The target is a histidine kinase from Spirochaetota, possibly a single domain of it.

Target sequence: MNSSAQSCVLIVEDEDSIRLTLRDYLKNKGYNVIVASDGVGAIKQLLDNDVALIVSDYRMDTLGGDYWIRFLKEYCRDKRVIITSGFLKPEFPIPFPVLYKPFDYSELERMIAEALRGNGVGQ

Starting minibinder: SKQEALKALLQLGLIFRFIFPVDYDEEEKEKLDKLLKKLMKNQKKATKEEVEELYNIVKKFVEKVEDEPIKKEFKRMLKEAKKLMQ

Here is the predicted structure of the unmutated complex.
């Protein structure tokens, strides 16, 4: 059935078991999901695919700080972004919705559904 | 193809700007930033000249990598991109 083409969701998560479990969970919910384990892989996925929504761990750059967040702001304007973060408070404002770990997968799925419903690609 | 080359070069450029920065002068950084922003916006309309410009800028940044095993891997990626340009 070809009619199930959906907006593509990119999950960026460095821990293999979490990344693959999230992928499988969201695929079972009917989402079109691709994954990457780091910023290099994430950039490749973004170049190779028409991604609508990025769900990304906060610490995806080698320098720390806001380099990854700045990339998302500057180069992913046509996409929705959800940041996942551990218990540490960021030193800088994050200009995207943040989901703090630990979280239920259903909570993440609800945020994804909301972001995709309001996603004006290319706004 | 030109499109495959562009994607490889965009990946390298973005890696140097946001993942693995090198010690570059501000003029080359600004040239790279401008070209990345333009070509990411409209990849399918990139001209052959713009792809060649991006190649030349990325090549300069690869040469600035100090860690030799890492530099060798970037050189391999750049060589593959060059083949795709032809």
């Amino acid at each position: 059935m070809n009619s199930s083409a959906q907006s593509c969701v990119l999950i960026v998560e460095d821990e293999d078991s979490i990344r693959l479990t999230l992928r499988d969970y969201l695929k079972n919910k009917g989402y079109n999901v691709i994954v990457a384990s780091d910023g290099v892989g994430a950039i490749k996925q973004l170049l190779d695919n028409d991604v609508a929504l990025i769900v990304s761990d906060y610490r995806m750059d080698t320098l720390g700080g806001d380099y990854w967040i700045r990339f998302l702001k500057e180069y992913c304007r046509d996409k929705r972004v959800i940041i996942t973060s551990g218990f540490l408070k960021p030193e800088f404002p994050i200009p995207f919705p943040v989901l703090y770990k630990p979280f239920d997968y259903s909570e993440l799925e609800r945020m994804i559904a909301e972001a995709l419903r309001g996603n004006g690609v290319g706004q | 193809s030109k499109q495959e080359a562009l994607k490889a070069l965009l990946q390298l450029g973005l890696i140097f700007r946001f993942i693995f920065p090198v010690d570059y002068d501000e003029e080359e950084k600004e040239k790279l930033d401008k070209l990345l922003k333009k070509l990411m916006k409209n990849q399918k309309k990139a001209t052959k000249e713009e792809v060649e410009e991006l190649y030349n800028i990325v090549k300069k940044f690869v040469e600035k990598v100090e860690d030799e095993p890492i530099k060798k891997e970037f050189k391999r990626m750049l060589k593959e991109a060059k083949k795709l340009m032809q």

All structures and binding effects described here come from computation rather than measurement.

## Step 1: Position 36

The edit L36->I changes a leucine in the binder's second helix that rests against the target's Y75. The variant is expected to bind about as well as the starting design, which remains the template, the best design so far and the basis for the next edit. I36 also meets Y75, and a nonpolar side chain of the same size probably serves the ring equally well.

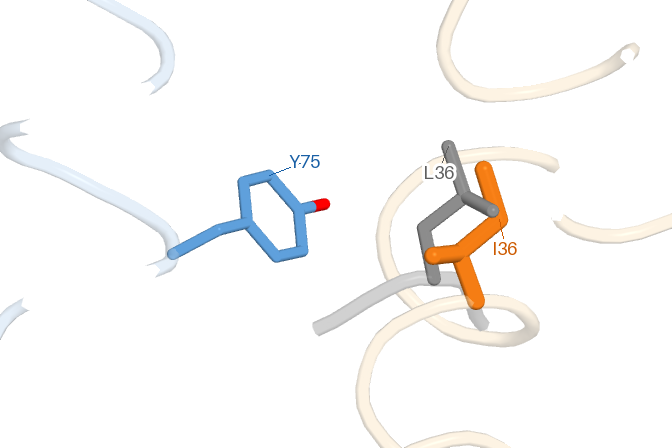
L36->I beside the target's Y75, with the old side chain in gray, the new one in orange and target residues in blue. Here and below, any dashes link polar atoms that lie close in one sampled model; some don't hold up in repeat predictions, and the text doesn't count them.

## Step 2: Position 14

L14, in the binder's first helix, touches the target's I43, F71 and Y75. With L14->I, a weaker binder is expected, and the edit is dropped. The variant cannot be placed reliably on the target. Isoleucine is just as hydrophobic but branches closer to the backbone, so shape may matter in this nonpolar cluster.

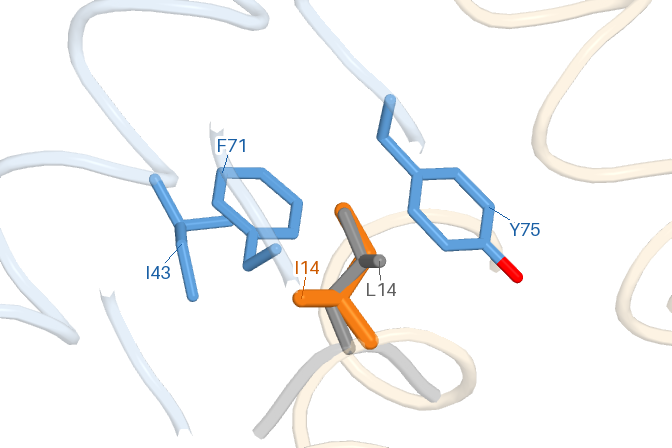
L14->I with the target's I43, F71 and Y75.

## Step 3: Positions 11 and 40

Q11->D + M40->I alters both of these helices. Q11 lies against the target's I43, K44 and L47, and M40 against its L47 and Y75. The pair is expected to make a much weaker binder and is not kept. No dependable bound structure emerges. Aspartate would bring a charge to a largely nonpolar surface, and isoleucine lacks methionine's reach, but the two effects cannot be separated.

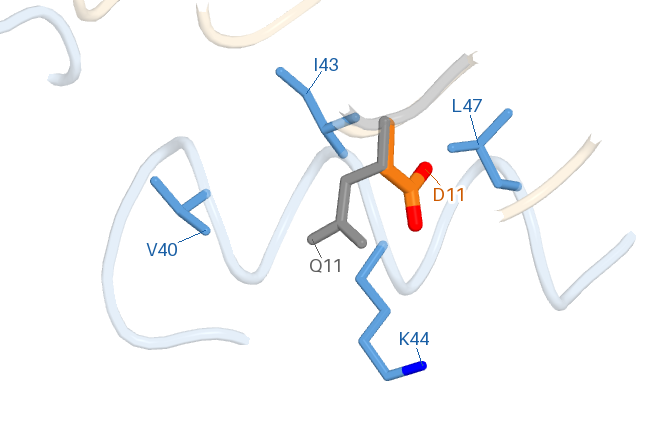
Q11->D near the target's V40, I43, K44 and L47, with the variant laid onto the template's pose.

## Step 4: Position 37

K37->I replaces a second-helix lysine that leans on the target's Y75. This variant is expected to be a weaker binder, so lysine stays. The bound arrangement becomes uncertain. Lysine can lay its long chain along an aromatic ring while keeping its charge in water, which may suit this spot better than a short, wholly nonpolar group.

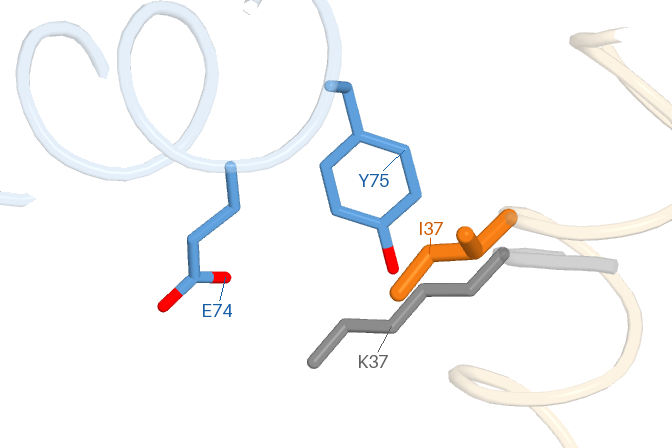
K37->I with the target's E74 and Y75.

## Step 5: Position 18

The binder's F18, in the first helix, contacts the target's R70, F71 and Y75. F18->L is expected to give a far weaker binder, and the template is unchanged. How the variant would dock is unclear. A broad, flat ring can pack with both aromatic neighbors and the arginine side chain, and leucine probably cannot fill the same space.

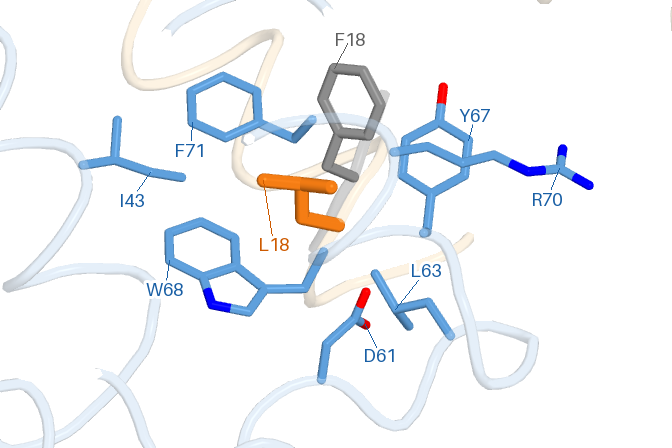
F18->L among the target's I43, D61, L63, Y67, W68, R70 and F71.

## Step 6: Positions 11 and 81

Q11->D + A81->V again replaces the glutamine facing the target's I43, K44 and L47, this time along with a fourth-helix alanine that has no lasting contact with the target. A much weaker binder is expected, and both edits are discarded. The modelled complex is again unreliable. Since steps 3 and 6 share D11, suspicion falls on a short, charged side chain beside I43 and L47, although that edit is never tested alone.

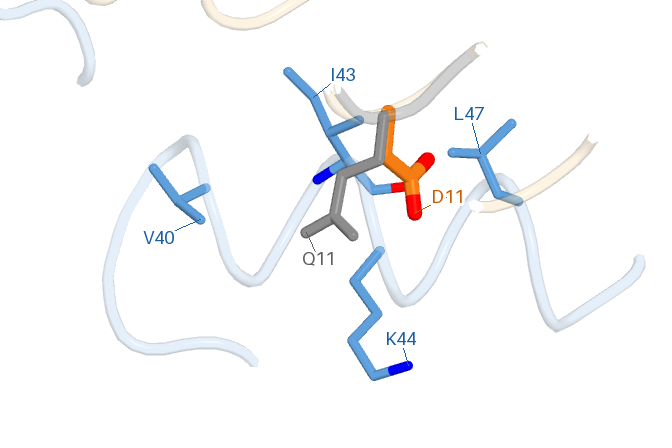
Q11->D beside the target's V40, I43, K44 and L47, with the variant superimposed on the template's pose.

## Step 7: Position 36

L36->E puts an acid in place of the binder leucine next to the target's Y75. The result is expected to be a far weaker binder and is set aside. It has no well-defined position on the target. Glutamate is costly to shield from water, and it may also be repelled by the target's E74, next to the tyrosine.

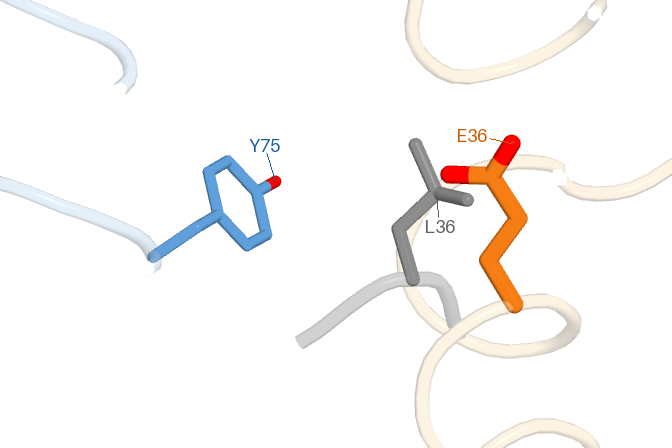
L36->E with the target's Y75.

## Step 8: Positions 10 and 43

In L10->N + Q43->R, both binder residues start near the target's L47: L10 presses on it from the first helix, while Q43 only grazes it from a loop. The variant is expected to be a weaker binder, and neither edit is retained. Its placement is too uncertain to read contacts from. Losing a leucine-to-leucine contact is a plausible cause, but the arginine may contribute too.

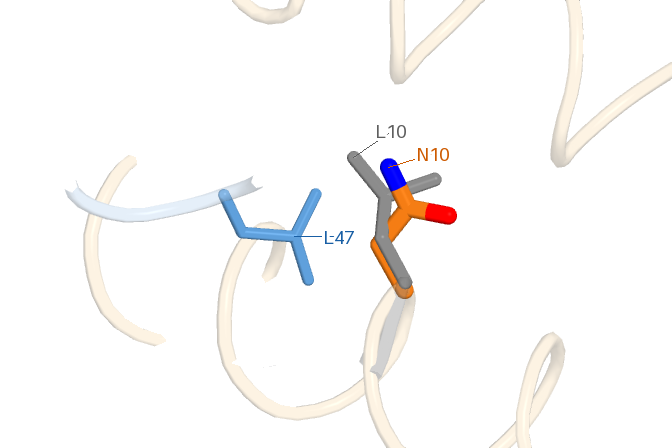
L10->N with the target's L47.

## Step 9: Position 40

The binder's M40 sits against the target's L47 and Y75, and M40->F exchanges it for an aromatic residue. This design is expected to be a stronger binder and becomes the template. F40 keeps the same partners, so the likely gain lies in the quality of the fit. A rigid ring offers a broad surface to the leucine and tyrosine, and gives up less freedom on binding than a flexible methionine.

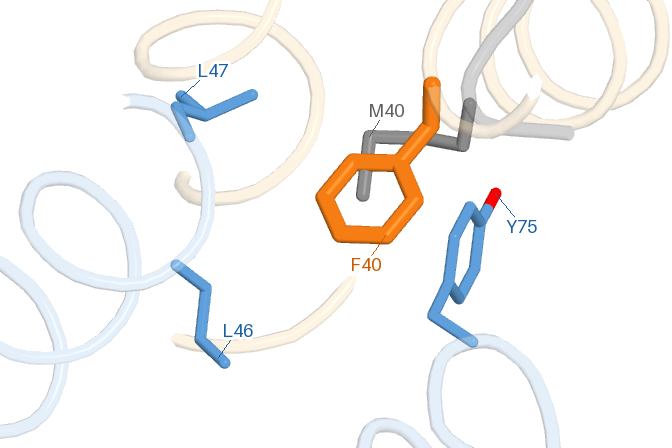
M40->F with the target's L46, L47 and Y75.

## Step 10: Position 36

L36->V shortens the binder residue beside the target's Y75, now with F40 one helical turn away. A weaker binder is expected, so the template keeps leucine. V36 still reaches Y75, and the contacts do not explain the decline. Valine is poorly suited to helices, but the similarly branched isoleucine was tolerated in step 1, on the earlier template.

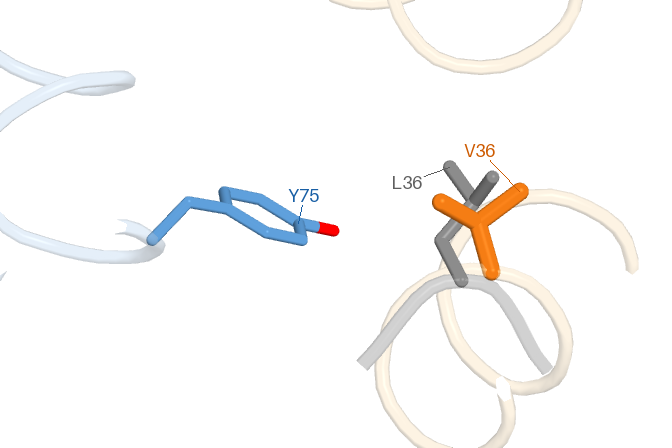
L36->V with the target's Y75.

## Step 11: Position 11

In the current template, Q11 forms a hydrogen bond to the backbone of the target's V40 and touches its I43 and L47. Q11->H is expected to yield a stronger binder and is carried forward. H11 preserves the hydrogen bond and both contacts while also lying against K44, though a salt bridge between the binder's K7 and the target's D48 disappears. Histidine seems to suit the site by combining a polar nitrogen with a compact, flat packing surface.

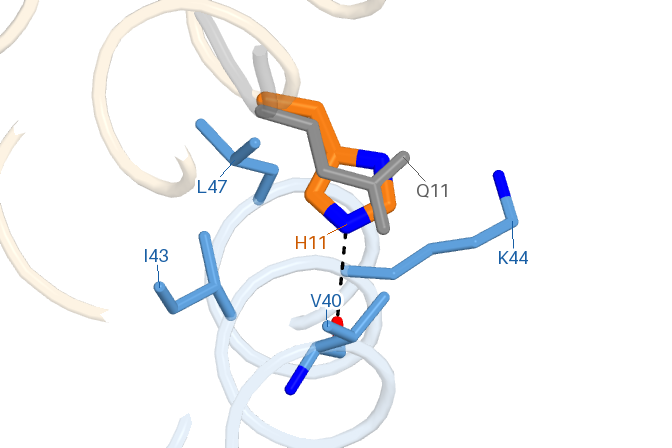
Q11->H with the target's V40, I43, K44 and L47.

## Step 12: Position 14

L14->R introduces a long, charged side chain where the binder's leucine meets the target's I43, F71 and Y75. The variant is expected to be a much weaker binder, and L14 stays. No trustworthy complex is obtained. Arginine probably finds neither room nor a partner for its charge among these residues. Together with step 2, this suggests a site selective for both shape and hydrophobicity.

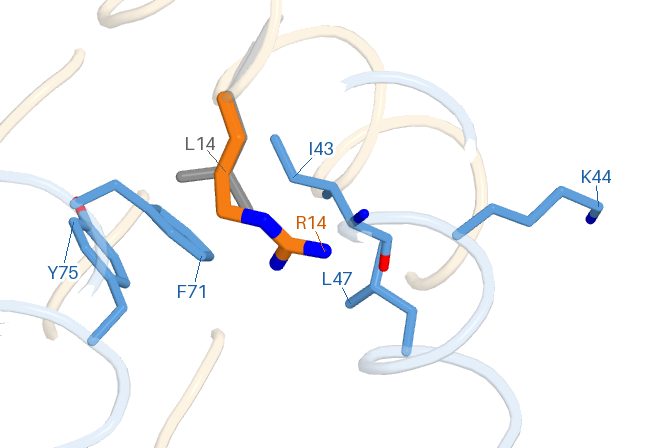
L14->R among the target's I43, K44, L47, F71 and Y75, with the variant laid onto the template's pose.

## Step 13: Position 11

The binder's H11 hydrogen-bonds to the target's V40 backbone and lies along I43, K44 and L47. After H11->F, a far weaker binder is expected, so histidine is retained. F11 touches V40 and L47 but loses the hydrogen bond and the contacts with I43 and K44. Farther along the binder, I19 parts from the target's G39 and I43, and P21 from its L63.

Polar links appear from the binder's K7, R17 and D33 to the target's D48, E74 and Y75, respectively, but apparently do not compensate. The larger ring, unable to bond to the backbone, may shift the first helix out of its seat.

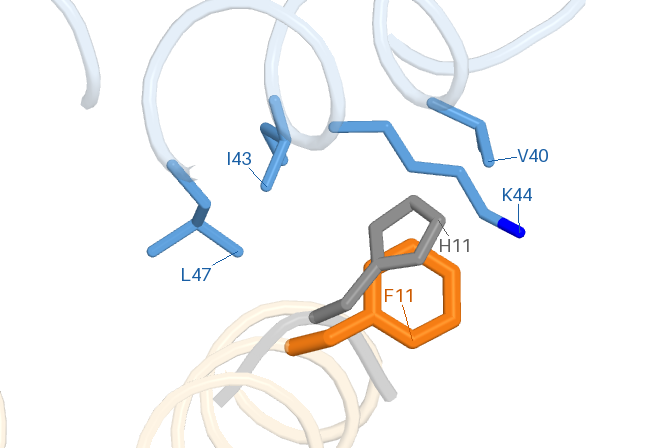
H11->F with the target's V40, I43, K44 and L47.

## Step 14: Position 48

K48->E reverses a charge in the binder's third helix, at a position with no persistent target contact. The variant is expected to be neither a stronger nor a weaker binder, and the template stands. E48 also stays clear of the target, which probably explains the tolerance. The binder's K7 now touches the target's L47 and hydrogen-bonds to its backbone, without evident benefit.

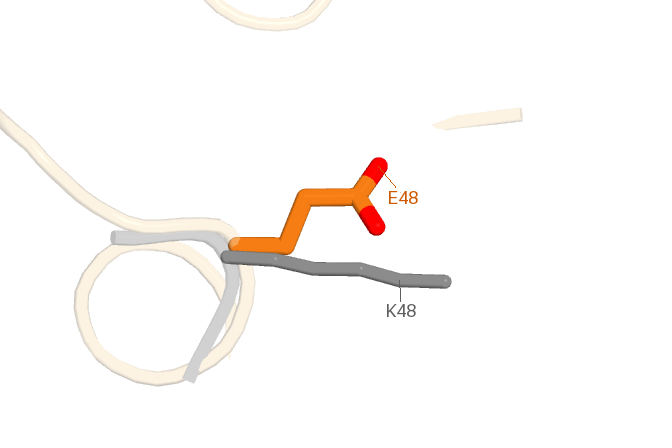
K48->E, with no target residue close enough to be drawn.

## Step 15: Position 20

F20, in the loop after the binder's first helix, touches the target's V40 in this template. F20->D is expected to make a weaker binder and is left behind. D20 holds no steady contact, and the binder's P21 loses the target's L63. The binder's R17 is no longer close to the like-charged R70 of the target, but any relief seems outweighed by looser packing of the loop.

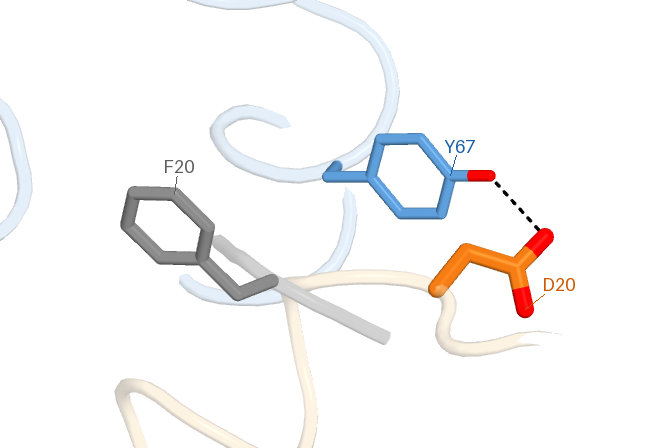
F20->D near the target's Y67, with the old binder laid onto the new pose.

## Step 16: Positions 14 and 20

L14->I + F20->Y changes the binder leucine that meets the target's I43, F71 and Y75, and the phenylalanine that meets its V40. Together they are expected to give a weaker binder, and neither is adopted. I14 keeps the leucine's partners, Y20 loses V40, and the binder's K7 gains contact with the target's L47. Because L14->I alone was unfavorable on an earlier template, it could account for the result, leaving the tyrosine's effect unresolved.

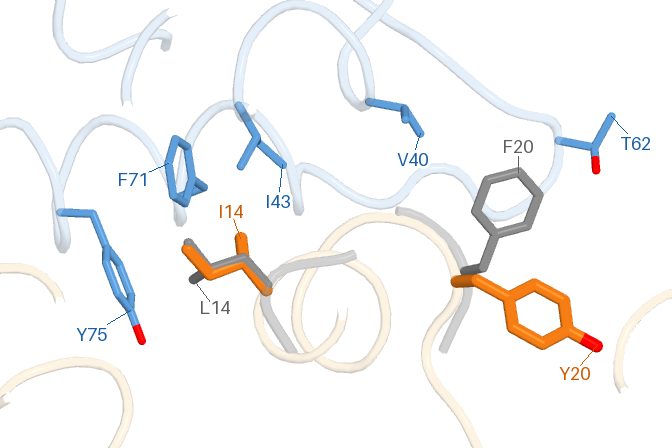
L14->I + F20->Y with the target's V40, I43, T62, F71 and Y75.

## Step 17: Positions 16 and 36

F16->L + L36->A trims two binder residues: F16, in the first helix, has no regular target contact, while L36 borders the target's Y75. This design is expected to be a stronger binder and takes over as the template. L16 remains off the interface, and A36 still touches Y75. Elsewhere, the binder's F40 reaches the target's L46, D33 hydrogen-bonds to Y75, and K7 regains its salt bridge with D48.

Alanine favors helices and may let the second helix settle closer, while L16 could adjust the binder's own packing. Neither edit is tested alone, so the credit belongs to the pair.

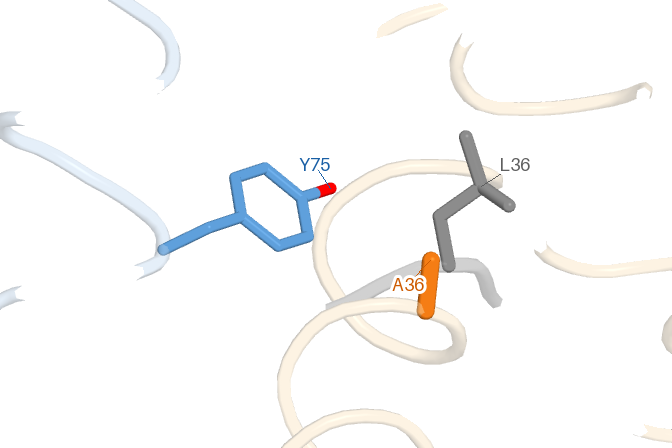
L36->A with the target's Y75.

## Step 18: Position 19

I19, at the end of the binder's first helix, fits against the target's G39, V40, I43 and W68. With I19->F the design is expected to be a weaker binder, so isoleucine remains. F19 keeps those partners and adds L63, so lost contacts are not the explanation. The ring may be too bulky for a site where glycine allows a close approach to the target's backbone.

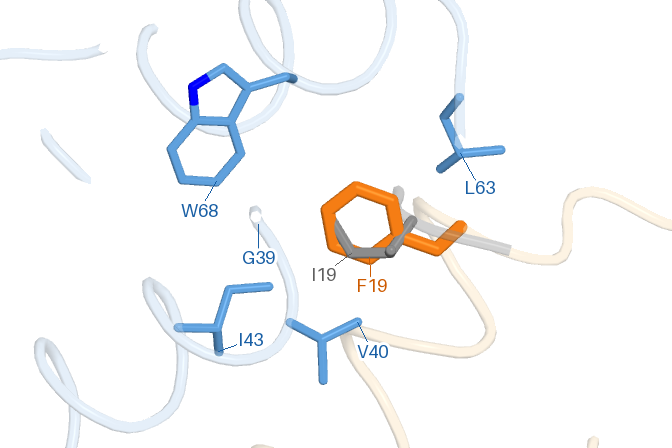
I19->F with the target's G39, V40, I43, L63 and W68.

## What the predictions favor

The best design is the template from step 17, carrying Q11->H + F16->L + L36->A + M40->F. It is expected to be a much stronger binder than the starting design, and its interface is modelled with confidence.

Final sequence: SKQEALKALLHLGLILRFIFPVDYDEEEKEKLDKLAKKLFKNQKKATKEEVEELYNIVKKFVEKVEDEPIKKEFKRMLKEAKKLMQ

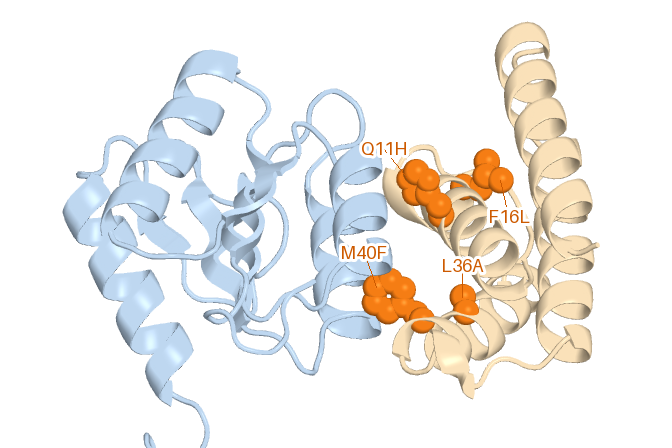
The final complex, with the target in pale blue, the binder in pale orange and the side chains that differ from the start as orange spheres.

The predictions favor close-fitting nonpolar side chains over the target's helical surface around V40, I43, L47, F71 and Y75. On the binder's first helix, that means leucine at 14, an aromatic ring at 18 and isoleucine at 19, supported by L10 on the target's L47 and I15 on its V40. Position 11 does best with histidine, which packs while hydrogen-bonding to the target's V40 backbone. In the following loop, P21 covers the target's L63 and Y67, and phenylalanine is preferred to aspartate at 20, although its own contact does not persist in the final model.

On the second helix, the predictions favor phenylalanine at 40, which in the final design spans the target's L46, L47, F71 and Y75. Lysine suits 37, where it lies along Y75 and forms a salt bridge with E74. Alanine serves at 36, at least in combination with L16.

The predictions disfavor charge at binder positions 14 and 36, and probably aspartate at 11. Hydrophobicity alone is not enough either: phenylalanine at 11 or 19, isoleucine at 14 or 37, leucine at 18 and valine at 36 are all expected to weaken binding. Added salt bridges appear to be a poor trade for disturbed packing at the center of the interface.